A tryptophan sits in a loop on the surface of our target, the bacterial sporulation initiation phosphotransferase F. Around it lie a helix carrying several hydrophobic side chains, a strand with exposed backbone, and a scattering of charges. We started from a helical minibinder of 85 residues placed against this surface. All the structures and binding effects here were computed, and none was tested by experiment.

The target sequence was: MRGKNQAVLVVDDCQGILDTLETILGDDFQVMVALNATRAMKILSRVTPAMIFLDCMMPGFNGFQLLREIKQMSIESKIVVITASIFDEILEEIDWLGVDGLVQKPFDVSQIIDVTEKLMLQAS

The starting binder was: PSIEQRIRRARQRINNSILEVKKIARQIPSNLFEQVKQIVREKNAEFDPAEAAGDYEEMLRVAEKYAGRMEALEEKAKKELAAAQ

Predicted structure:
């Protein structure tokens, strides 16, 4: 019985966010998690996920550098930025790099499901 | 839905429209994304004090106001794209 045909990567330095997204998405996807950019890049060297959820503004972590590296890989993954705040610097990076979804913390289960369904529909 | 959930849903409408306007702004010569940034600055100027005060009714009012404004910009952008094609 096939239940999960696509992988999702979640990158966030907060275990609670990783656990939450694993719970929301785990019935439909193989969810992989990374607490930092190094772990995320190791996973991406082996797997091309259908979607990447990425916090770009974690303290002590430049998620925009990771986003730029992901874009340089030219992979087909849909990219959803998750962030606590939306301000000019984030908007400038979105303008330059392009992302597929934008979710602000804190978020509801329905927000994650909605963005996921929208982006999986676009991918087909 | 709780007032907090309604606030989060309204903010997600803003964020969804930001990305839709960005997609259109890449396709035509325009100042559409500068208008996005201005709307976000105006929203933050009203929303942030309400959040600091714990005023959830004001937070909701502001979030819905600016969701409407960003969605209107998205519709304007769609019309401009259609006219350019």
């Amino acid at each position: 019985m096939r239940g999960k045909n696509q992988a999702v990567l979640v990158v966030d330095d907060c275990q609670g966010i990783l656990d939450t997204l694993e719970t929301i998405l785990g019935d439909d996807f193989q969810v992989m998690v990374a607490l930092n950019a190094t772990r995320a890049m190791k996973i991406l060297s082996r797997v091309t996920p259908a979607m990447i959820f990425l916090d770009c503004m974690m303290p002590g972590f430049n998620g925009f550098q990771l986003l730029r590296e992901i874009k340089q890989m030219s992979i087909e993954s849909k990219i959803v930025v998750i962030t606590a705040s939306i301000f000019d610097e984030i908007l400038e990076e979105i303008d330059w790099l392009g992302v597929d979804g934008l979710v602000q913390k804190p978020f509801d289960v329905s927000q994650i499901i909605d963005v996921t369904e929208k982006l999986m529909l676009q991918a087909s | 839905p709780s007032i907090e959930q309604r606030i989060r849903r309204a903010r997600q409408r803003i964020n969804n429209s930001i990305l839709e306007v960005k997609k259109i702004a890449r396709q035509i010569p325009s100042n559409l994304f500068e208008q996005v940034k201005q709307i976000v600055r105006e929203k933050n100027a009203e929303f942030d004090p309400a959040e600091a005060a714990g005023d959830y009714e004001e937070m909701l009012r502001v979030a819905e106001k600016y969701a409407g404004r960003m969605e209107a910009l998205e519709e304007k952008a769609k019309k401009e794209l259609a006219a350019a094609q």

In the starting model, the binder's first helix lay along the target's strand from Gly101 to Gln104, while its second helix met the target's Ile86, Asp88 and Leu91. Each mutant carried substitutions in the binder and was compared with the current lead, initially this starting design.

The first mutant changed lysine 37 to arginine and arginine 41 to lysine, both on the second helix. The lysine had rested on the target's Leu91 and paired with Glu92, and the arginine had paired with Asp88. Versus the current lead, this variant was predicted to be much the weaker binder. It found no reliable placement on the target, so preserving both positive charges was apparently not enough.

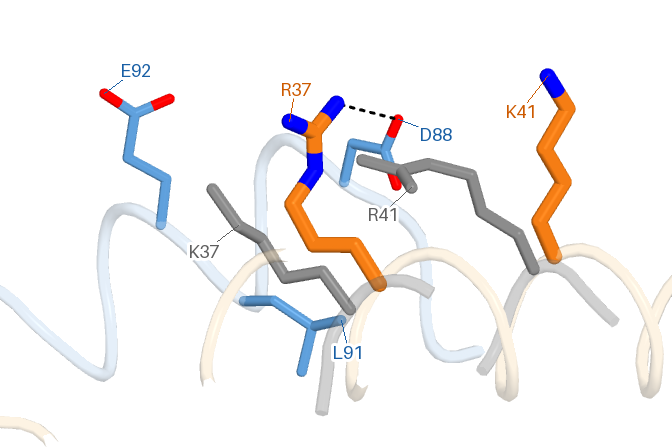
Lysine 37 to arginine and arginine 41 to lysine near Asp88, Leu91 and Glu92, with old side chains gray, new ones orange and target residues blue. Dashes in these pictures mark polar contacts in a single prediction; the description keeps to bonds found in a majority of the models.

Next came asparagine 15 to tryptophan with phenylalanine 33 to tyrosine. The asparagine, on the first helix, had touched the target's Leu102, and the phenylalanine, on the second, Leu91 and Asp95. Relative to the current lead, the pair made a far poorer binder in the prediction. The binding geometry became uncertain. Tryptophan may have been too bulky beside the strand, but the tyrosine could also have been responsible.

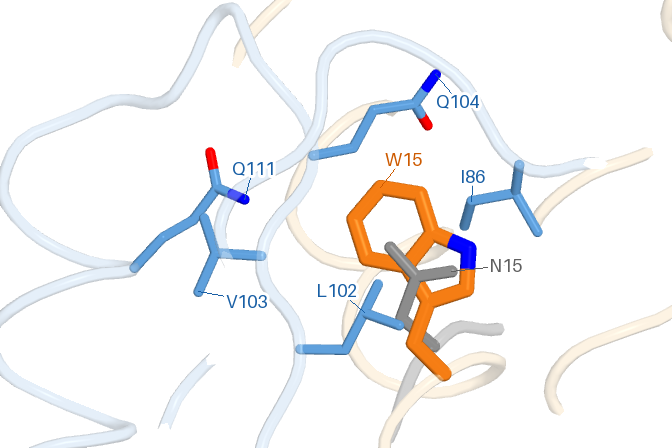
Asparagine 15 to tryptophan beside the target's Ile86, Leu102, Val103 and Gln104.

We then changed valine 40 to isoleucine, where the valine had leaned on the target's Leu91. Swapping in isoleucine was expected to weaken binding. The longer side chain reached Ile86 as well, but the binder's Lys22 lost its hydrogen bond to the backbone of the target's Asp95. Perhaps the extra carbon nudged the binder out of place.

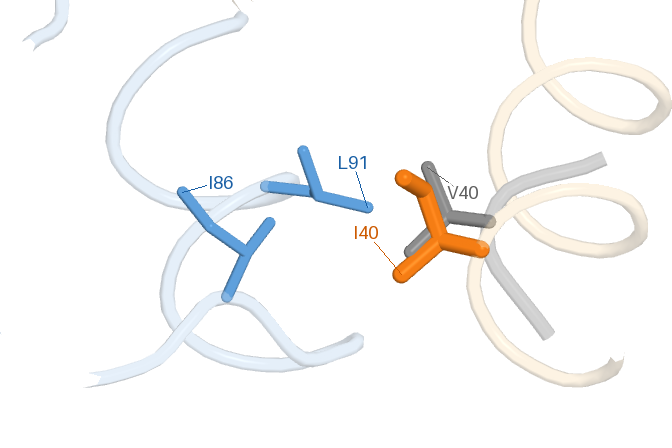
Valine 40 to isoleucine beside the target's Ile86 and Leu91.

On the first helix, we combined arginine 11 to serine with glutamine 12 to histidine. The arginine had hydrogen-bonded to the target's Gln104, and the glutamine to Gln111 and the Leu102 backbone, while also touching Val103. Against the current lead, this mutant was modeled as the weaker binder. No dependable arrangement emerged, possibly because both sets of hydrogen bonds were disturbed at once.

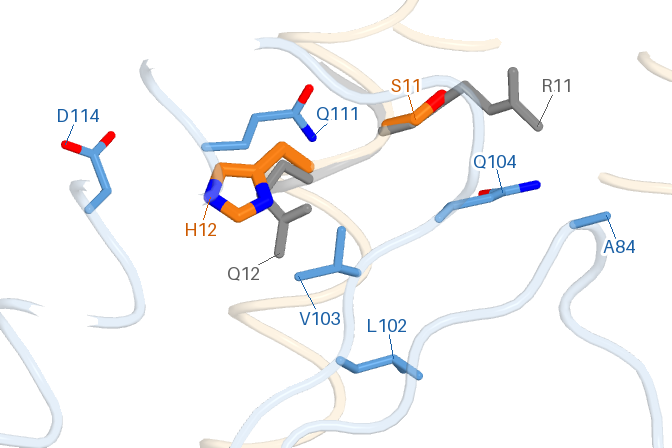
Arginine 11 to serine and glutamine 12 to histidine near the target's Leu102, Gln104 and Gln111.

Another mutant paired asparagine 16 to leucine with isoleucine 18 to methionine. The asparagine had no lasting partner, while the isoleucine lay against the target's Leu91. Together they were predicted to make a much poorer binder than the current lead. With no trustworthy model of the complex, we could not tell which was to blame.

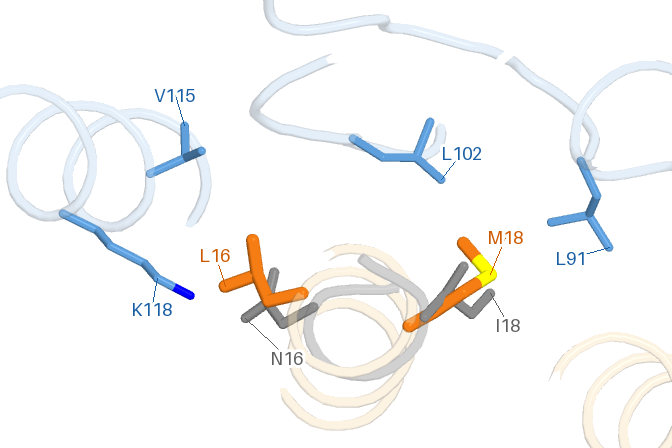
Asparagine 16 to leucine and isoleucine 18 to methionine near the target's Leu91, Leu102 and Lys118.

We next took lysine 22 to arginine and phenylalanine 33 to glutamate. The lysine had held the target's Asp95 by a salt bridge and a backbone hydrogen bond, and the phenylalanine had covered Leu91 and Asp95. Swapping these in left predicted binding about the same. The binder shifted, with the arginine only grazing Leu91 and Glu92 and the glutamate finding no partner. Its Arg9 gained a salt bridge to the target's Asp114, which may have helped offset lost hydrogen bonds to the strand. We kept the starting design.

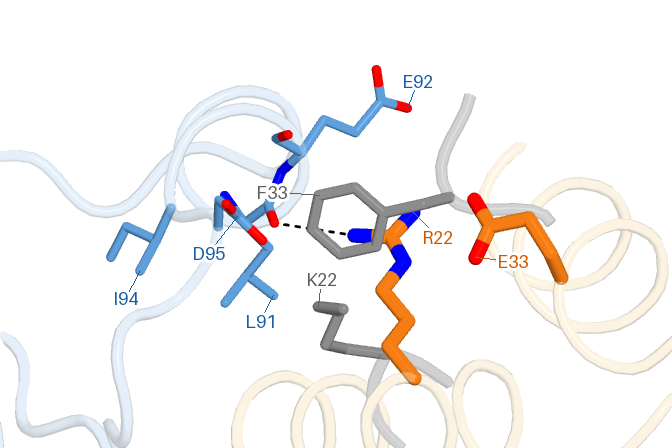
Lysine 22 to arginine and phenylalanine 33 to glutamate near the target's Leu91, Glu92 and Asp95.

Then came asparagine 15 to leucine with lysine 43 to phenylalanine. The asparagine had touched the target's Leu102, and the lysine, on the second helix, had made no regular contact. Versus the current lead, this variant was predicted to be the stronger binder. The leucine nestled among Ile86, Phe87, Leu102 and Val103, and both the new phenylalanine and the binder's Ile14 met the target's Phe87. Burying that ring in a hydrophobic cluster probably explained the gain, though the credit could not be divided. This mutant became the current lead.

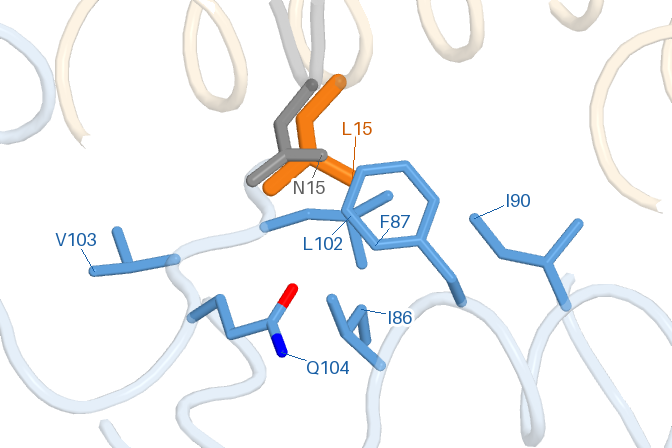
Asparagine 15 to leucine among the target's Ile86, Phe87, Leu102 and Val103.

In that background we changed glutamine 12 to lysine. The glutamine still hydrogen-bonded to the target's Gln111 and Leu102 backbone. Relative to the current lead, lysine made a far poorer binder in the calculation, and the complex had no well-defined structure. An amide can both donate and accept hydrogen bonds, whereas lysine only donates. As perhaps with histidine earlier, the replacement probably could not match glutamine's bonding geometry.

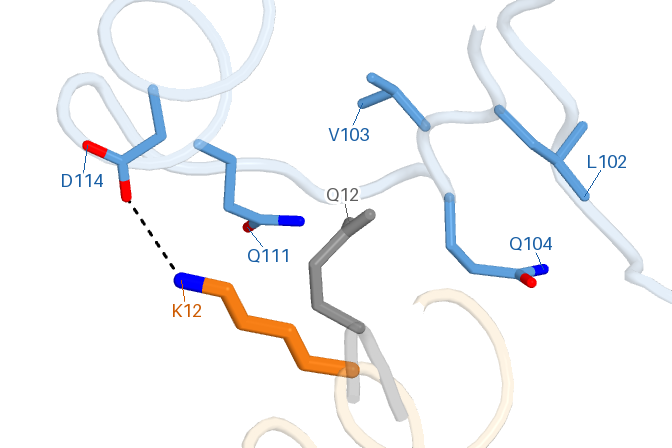
Glutamine 12 to lysine near the target's Leu102, Val103 and Gln111.

The next mutant combined leucine 19 to asparagine with valine 40 to leucine. The leucine had covered the target's Gly101 and Leu102, and the valine now touched Phe87 and Leu91. Swapping in the pair was expected to weaken binding greatly. The binder had no convincing placement. Either a polar amide on a greasy patch or crowding at position 40 could have accounted for that.

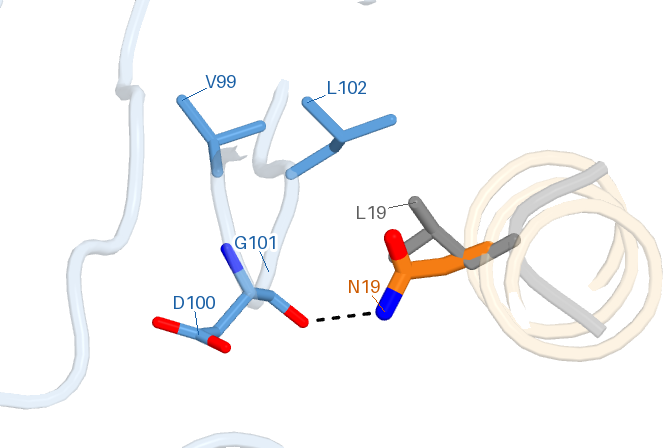
Leucine 19 to asparagine beside the target's Val99, Gly101 and Leu102.

We also tried leucine 19 to phenylalanine, altering only that contact with the target's Gly101 and Leu102. Against the current lead, this was modeled as much the weaker binder. The ring touched Val99, Asp100 and Leu102 but no longer Gly101, suggesting that this spot needed leucine's shape as well as its hydrophobicity.

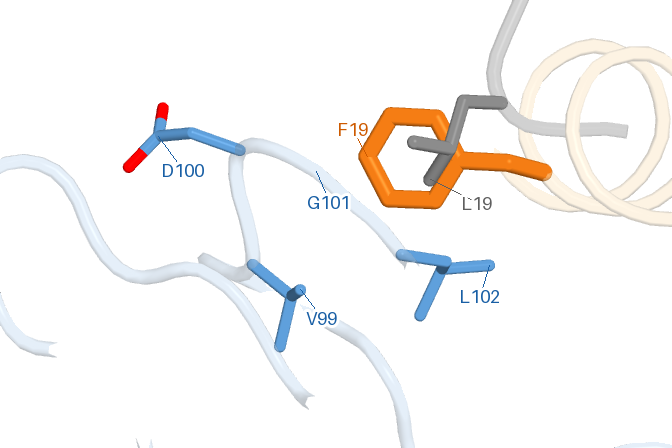
Leucine 19 to phenylalanine beside the target's Val99, Asp100, Gly101 and Leu102.

Then we changed leucine 15 to valine, amid the target's Ile86, Phe87, Leu102 and Val103. Relative to the current lead, valine was predicted to make a far poorer binder. It kept three of those partners but fell short of Val103. The shorter side chain probably left the pocket underfilled, and valine is also less comfortable in a helix.

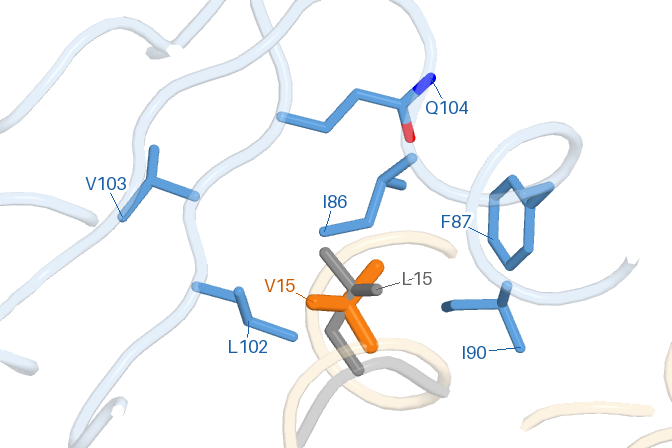
Leucine 15 to valine among the target's Ile86, Phe87, Leu102 and Val103.

We turned to arginine 11 to glutamine. The arginine had lain on the target's Phe87 and hydrogen-bonded to Gln104. Swapping in glutamine was expected to strengthen binding. It stayed on Phe87 and gave up the hydrogen bond, while the binder's Leu19 and Phe33 gained contact with the target's Trp96. A shorter, neutral side chain may have let the interface settle more closely, although that link was indirect. We carried this mutant forward as the current lead.

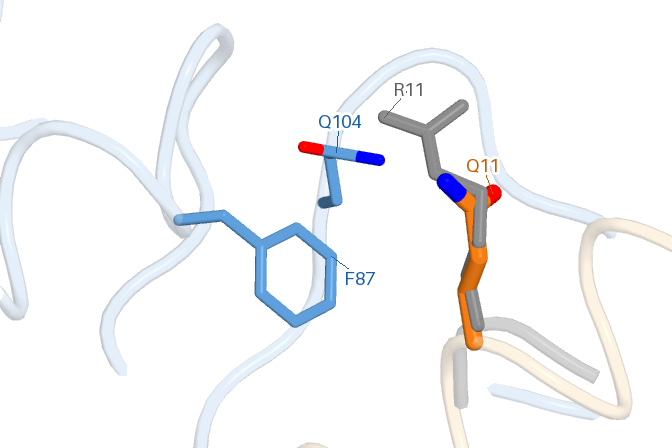
Arginine 11 to glutamine beside the target's Phe87 and Gln104.

The following mutant joined leucine 15 to valine with isoleucine 18 to lysine. The leucine still filled its hydrophobic pocket, and the isoleucine now rested on the target's Trp96. Versus the current lead, this was computed to be much the weaker binder. It had no reliable bound structure. Valine alone had already been costly, so the lysine's share remained unknown.

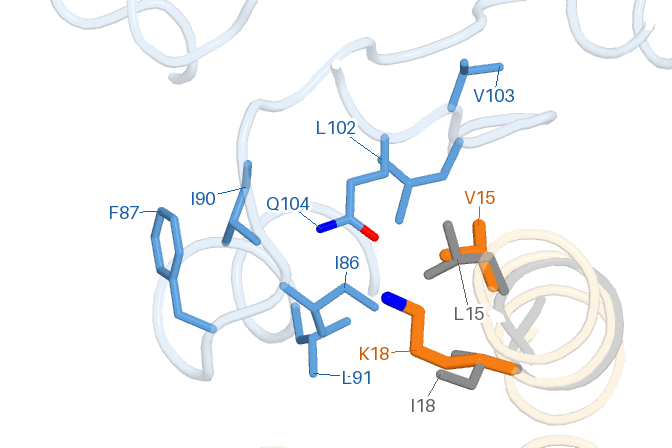
Leucine 15 to valine and isoleucine 18 to lysine near the target's Ile86, Phe87, Leu91 and Leu102.

Next were lysine 22 to leucine and alanine 53 to glutamate. The lysine had lain along the target's Trp96 and hydrogen-bonded to its backbone, while the alanine had no steady contact. Relative to the current lead, the pair made a far poorer binder by prediction. The leucine merely brushed Leu91, the glutamate stayed unengaged, and the binder shifted so that its Gln11, Ile14 and Leu15 left the target's Phe87. Losing the lysine's anchor was a plausible cause, though it was not isolated here.

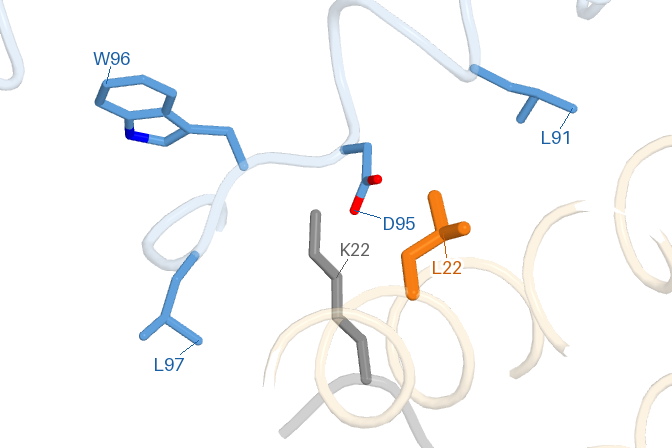
Lysine 22 to leucine near the target's Leu91, Asp95 and Trp96.

Farther along the first helix, we changed arginine 26 to serine, where the arginine had touched the target's Leu97. Swapping in serine was expected to leave binding about as strong. Serine did not hold that contact, but the binder's Lys22 picked it up, perhaps compensating. The current lead stayed unchanged.

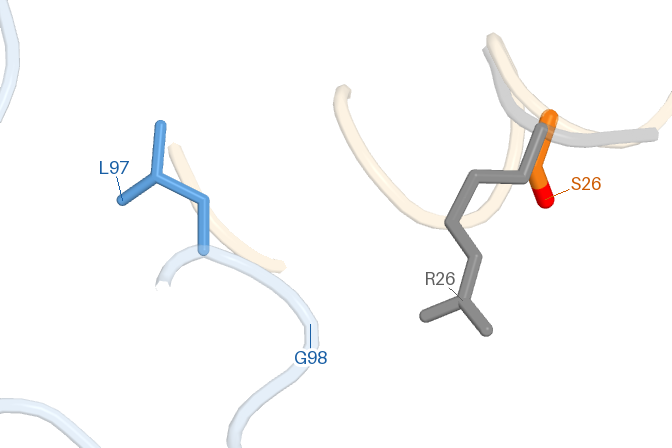
Arginine 26 to serine near the target's Leu97 and Gly98.

We then made lysine 22 to phenylalanine, at the residue that had gripped the ring and backbone of the target's Trp96. Against the current lead, this variant was predicted to bind more weakly. The phenylalanine settled on Leu91 and Asp95, and the binder's Leu19 and Phe33 lost Trp96 too. A long side chain with a hydrogen-bonding tip, which arginine also offers, seemed better suited to this loop.

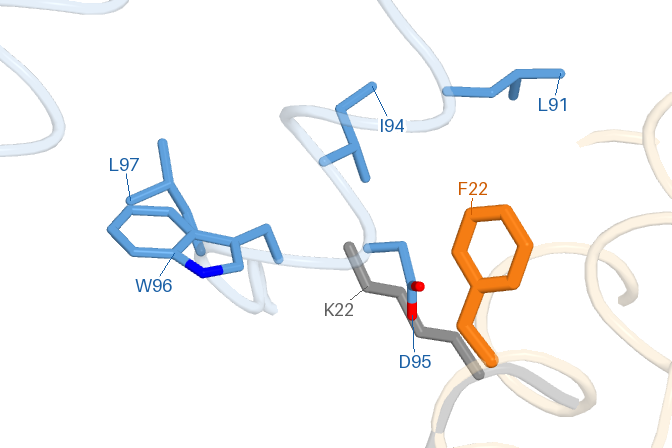
Lysine 22 to phenylalanine near the target's Leu91, Asp95 and Trp96.

Near the binder's amino terminus we tried glutamine 5 to lysine. The glutamine had only skimmed the target's Asp108. Relative to the current lead, lysine gave a roughly equivalent binder in the model. It lay against Asp108 without forming a salt bridge, probably too exposed to add much, and we did not keep it.

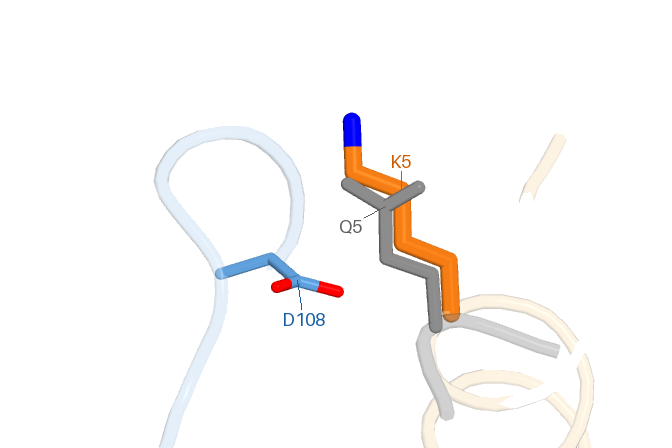
Glutamine 5 to lysine beside the target's Asp108.

We also changed asparagine 16 to aspartate, at a position with no persistent target contact. Swapping in aspartate left expected binding essentially unchanged. It found no partner either, which probably explained the indifference, and it was not carried forward.

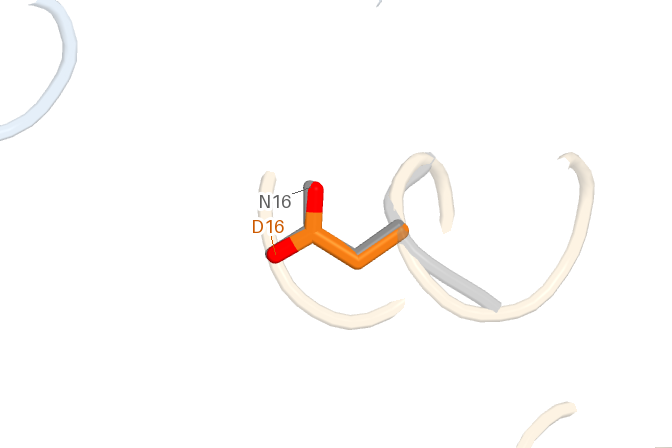
Asparagine 16 to aspartate, with no target residue close enough to be drawn.

On the second helix we changed phenylalanine 43 to tryptophan, where the phenylalanine had pressed on the target's Phe87. Versus the current lead, this was predicted to be the weaker binder. Tryptophan kept that contact, but the binder's Gln11 lost Phe87, and its Leu19 and Phe33 lost Trp96. The larger ring probably disturbed the surrounding fit.

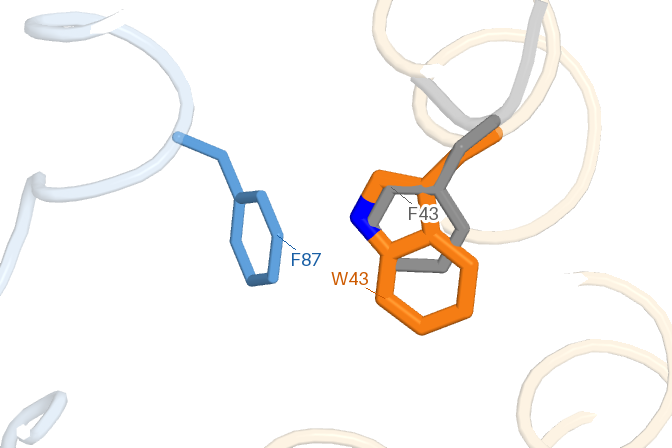
Phenylalanine 43 to tryptophan beside the target's Phe87.

The best design overall therefore carried arginine 11 to glutamine, asparagine 15 to leucine and lysine 43 to phenylalanine. It was predicted to bind far better than the start, with a confidently modeled interface.

Its sequence was: PSIEQRIRRAQQRILNSILEVKKIARQIPSNLFEQVKQIVREFNAEFDPAEAAGDYEEMLRVAEKYAGRMEALEEKAKKELAAAQ

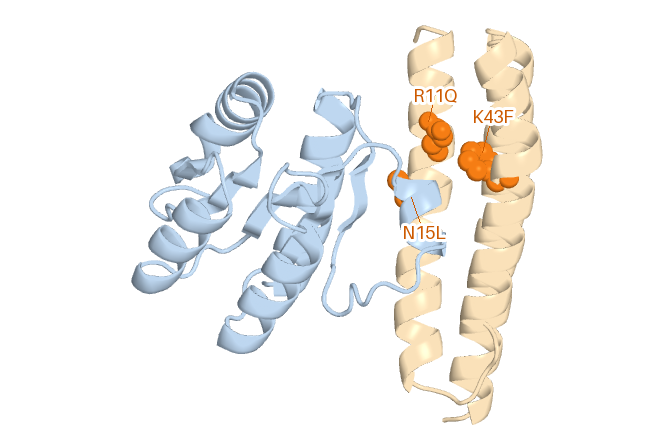
The final complex, with the target pale blue, the binder pale orange and the side chains that differ from the start as orange spheres.

So what did this target want? The predictions favored a snug hydrophobic cluster around its Phe87, built from the binder's Ile14, Leu15, Val40 and Phe43, with neutral Gln11 alongside. They favored leucine at 19 over the target's strand, and glutamine at 12 to hydrogen-bond with Gln111 and the Leu102 backbone. The target's Trp96 was best enclosed by the binder's Ile18, Leu19 and Phe33, with Lys22 bonding to its backbone. Salt bridges from the binder's Arg8 and Glu20 to the target's Asp108 and Lys118 flanked this core, while positions 5, 16 and 26 tolerated the single substitutions tried.

The predictions argued against shortening leucine 15, enlarging the side chains at 19, 40 or 43, putting lysine at 12, or making position 22 hydrophobic. Across the core, they favored side chains of closely matched size and shape over simply adding greasy bulk.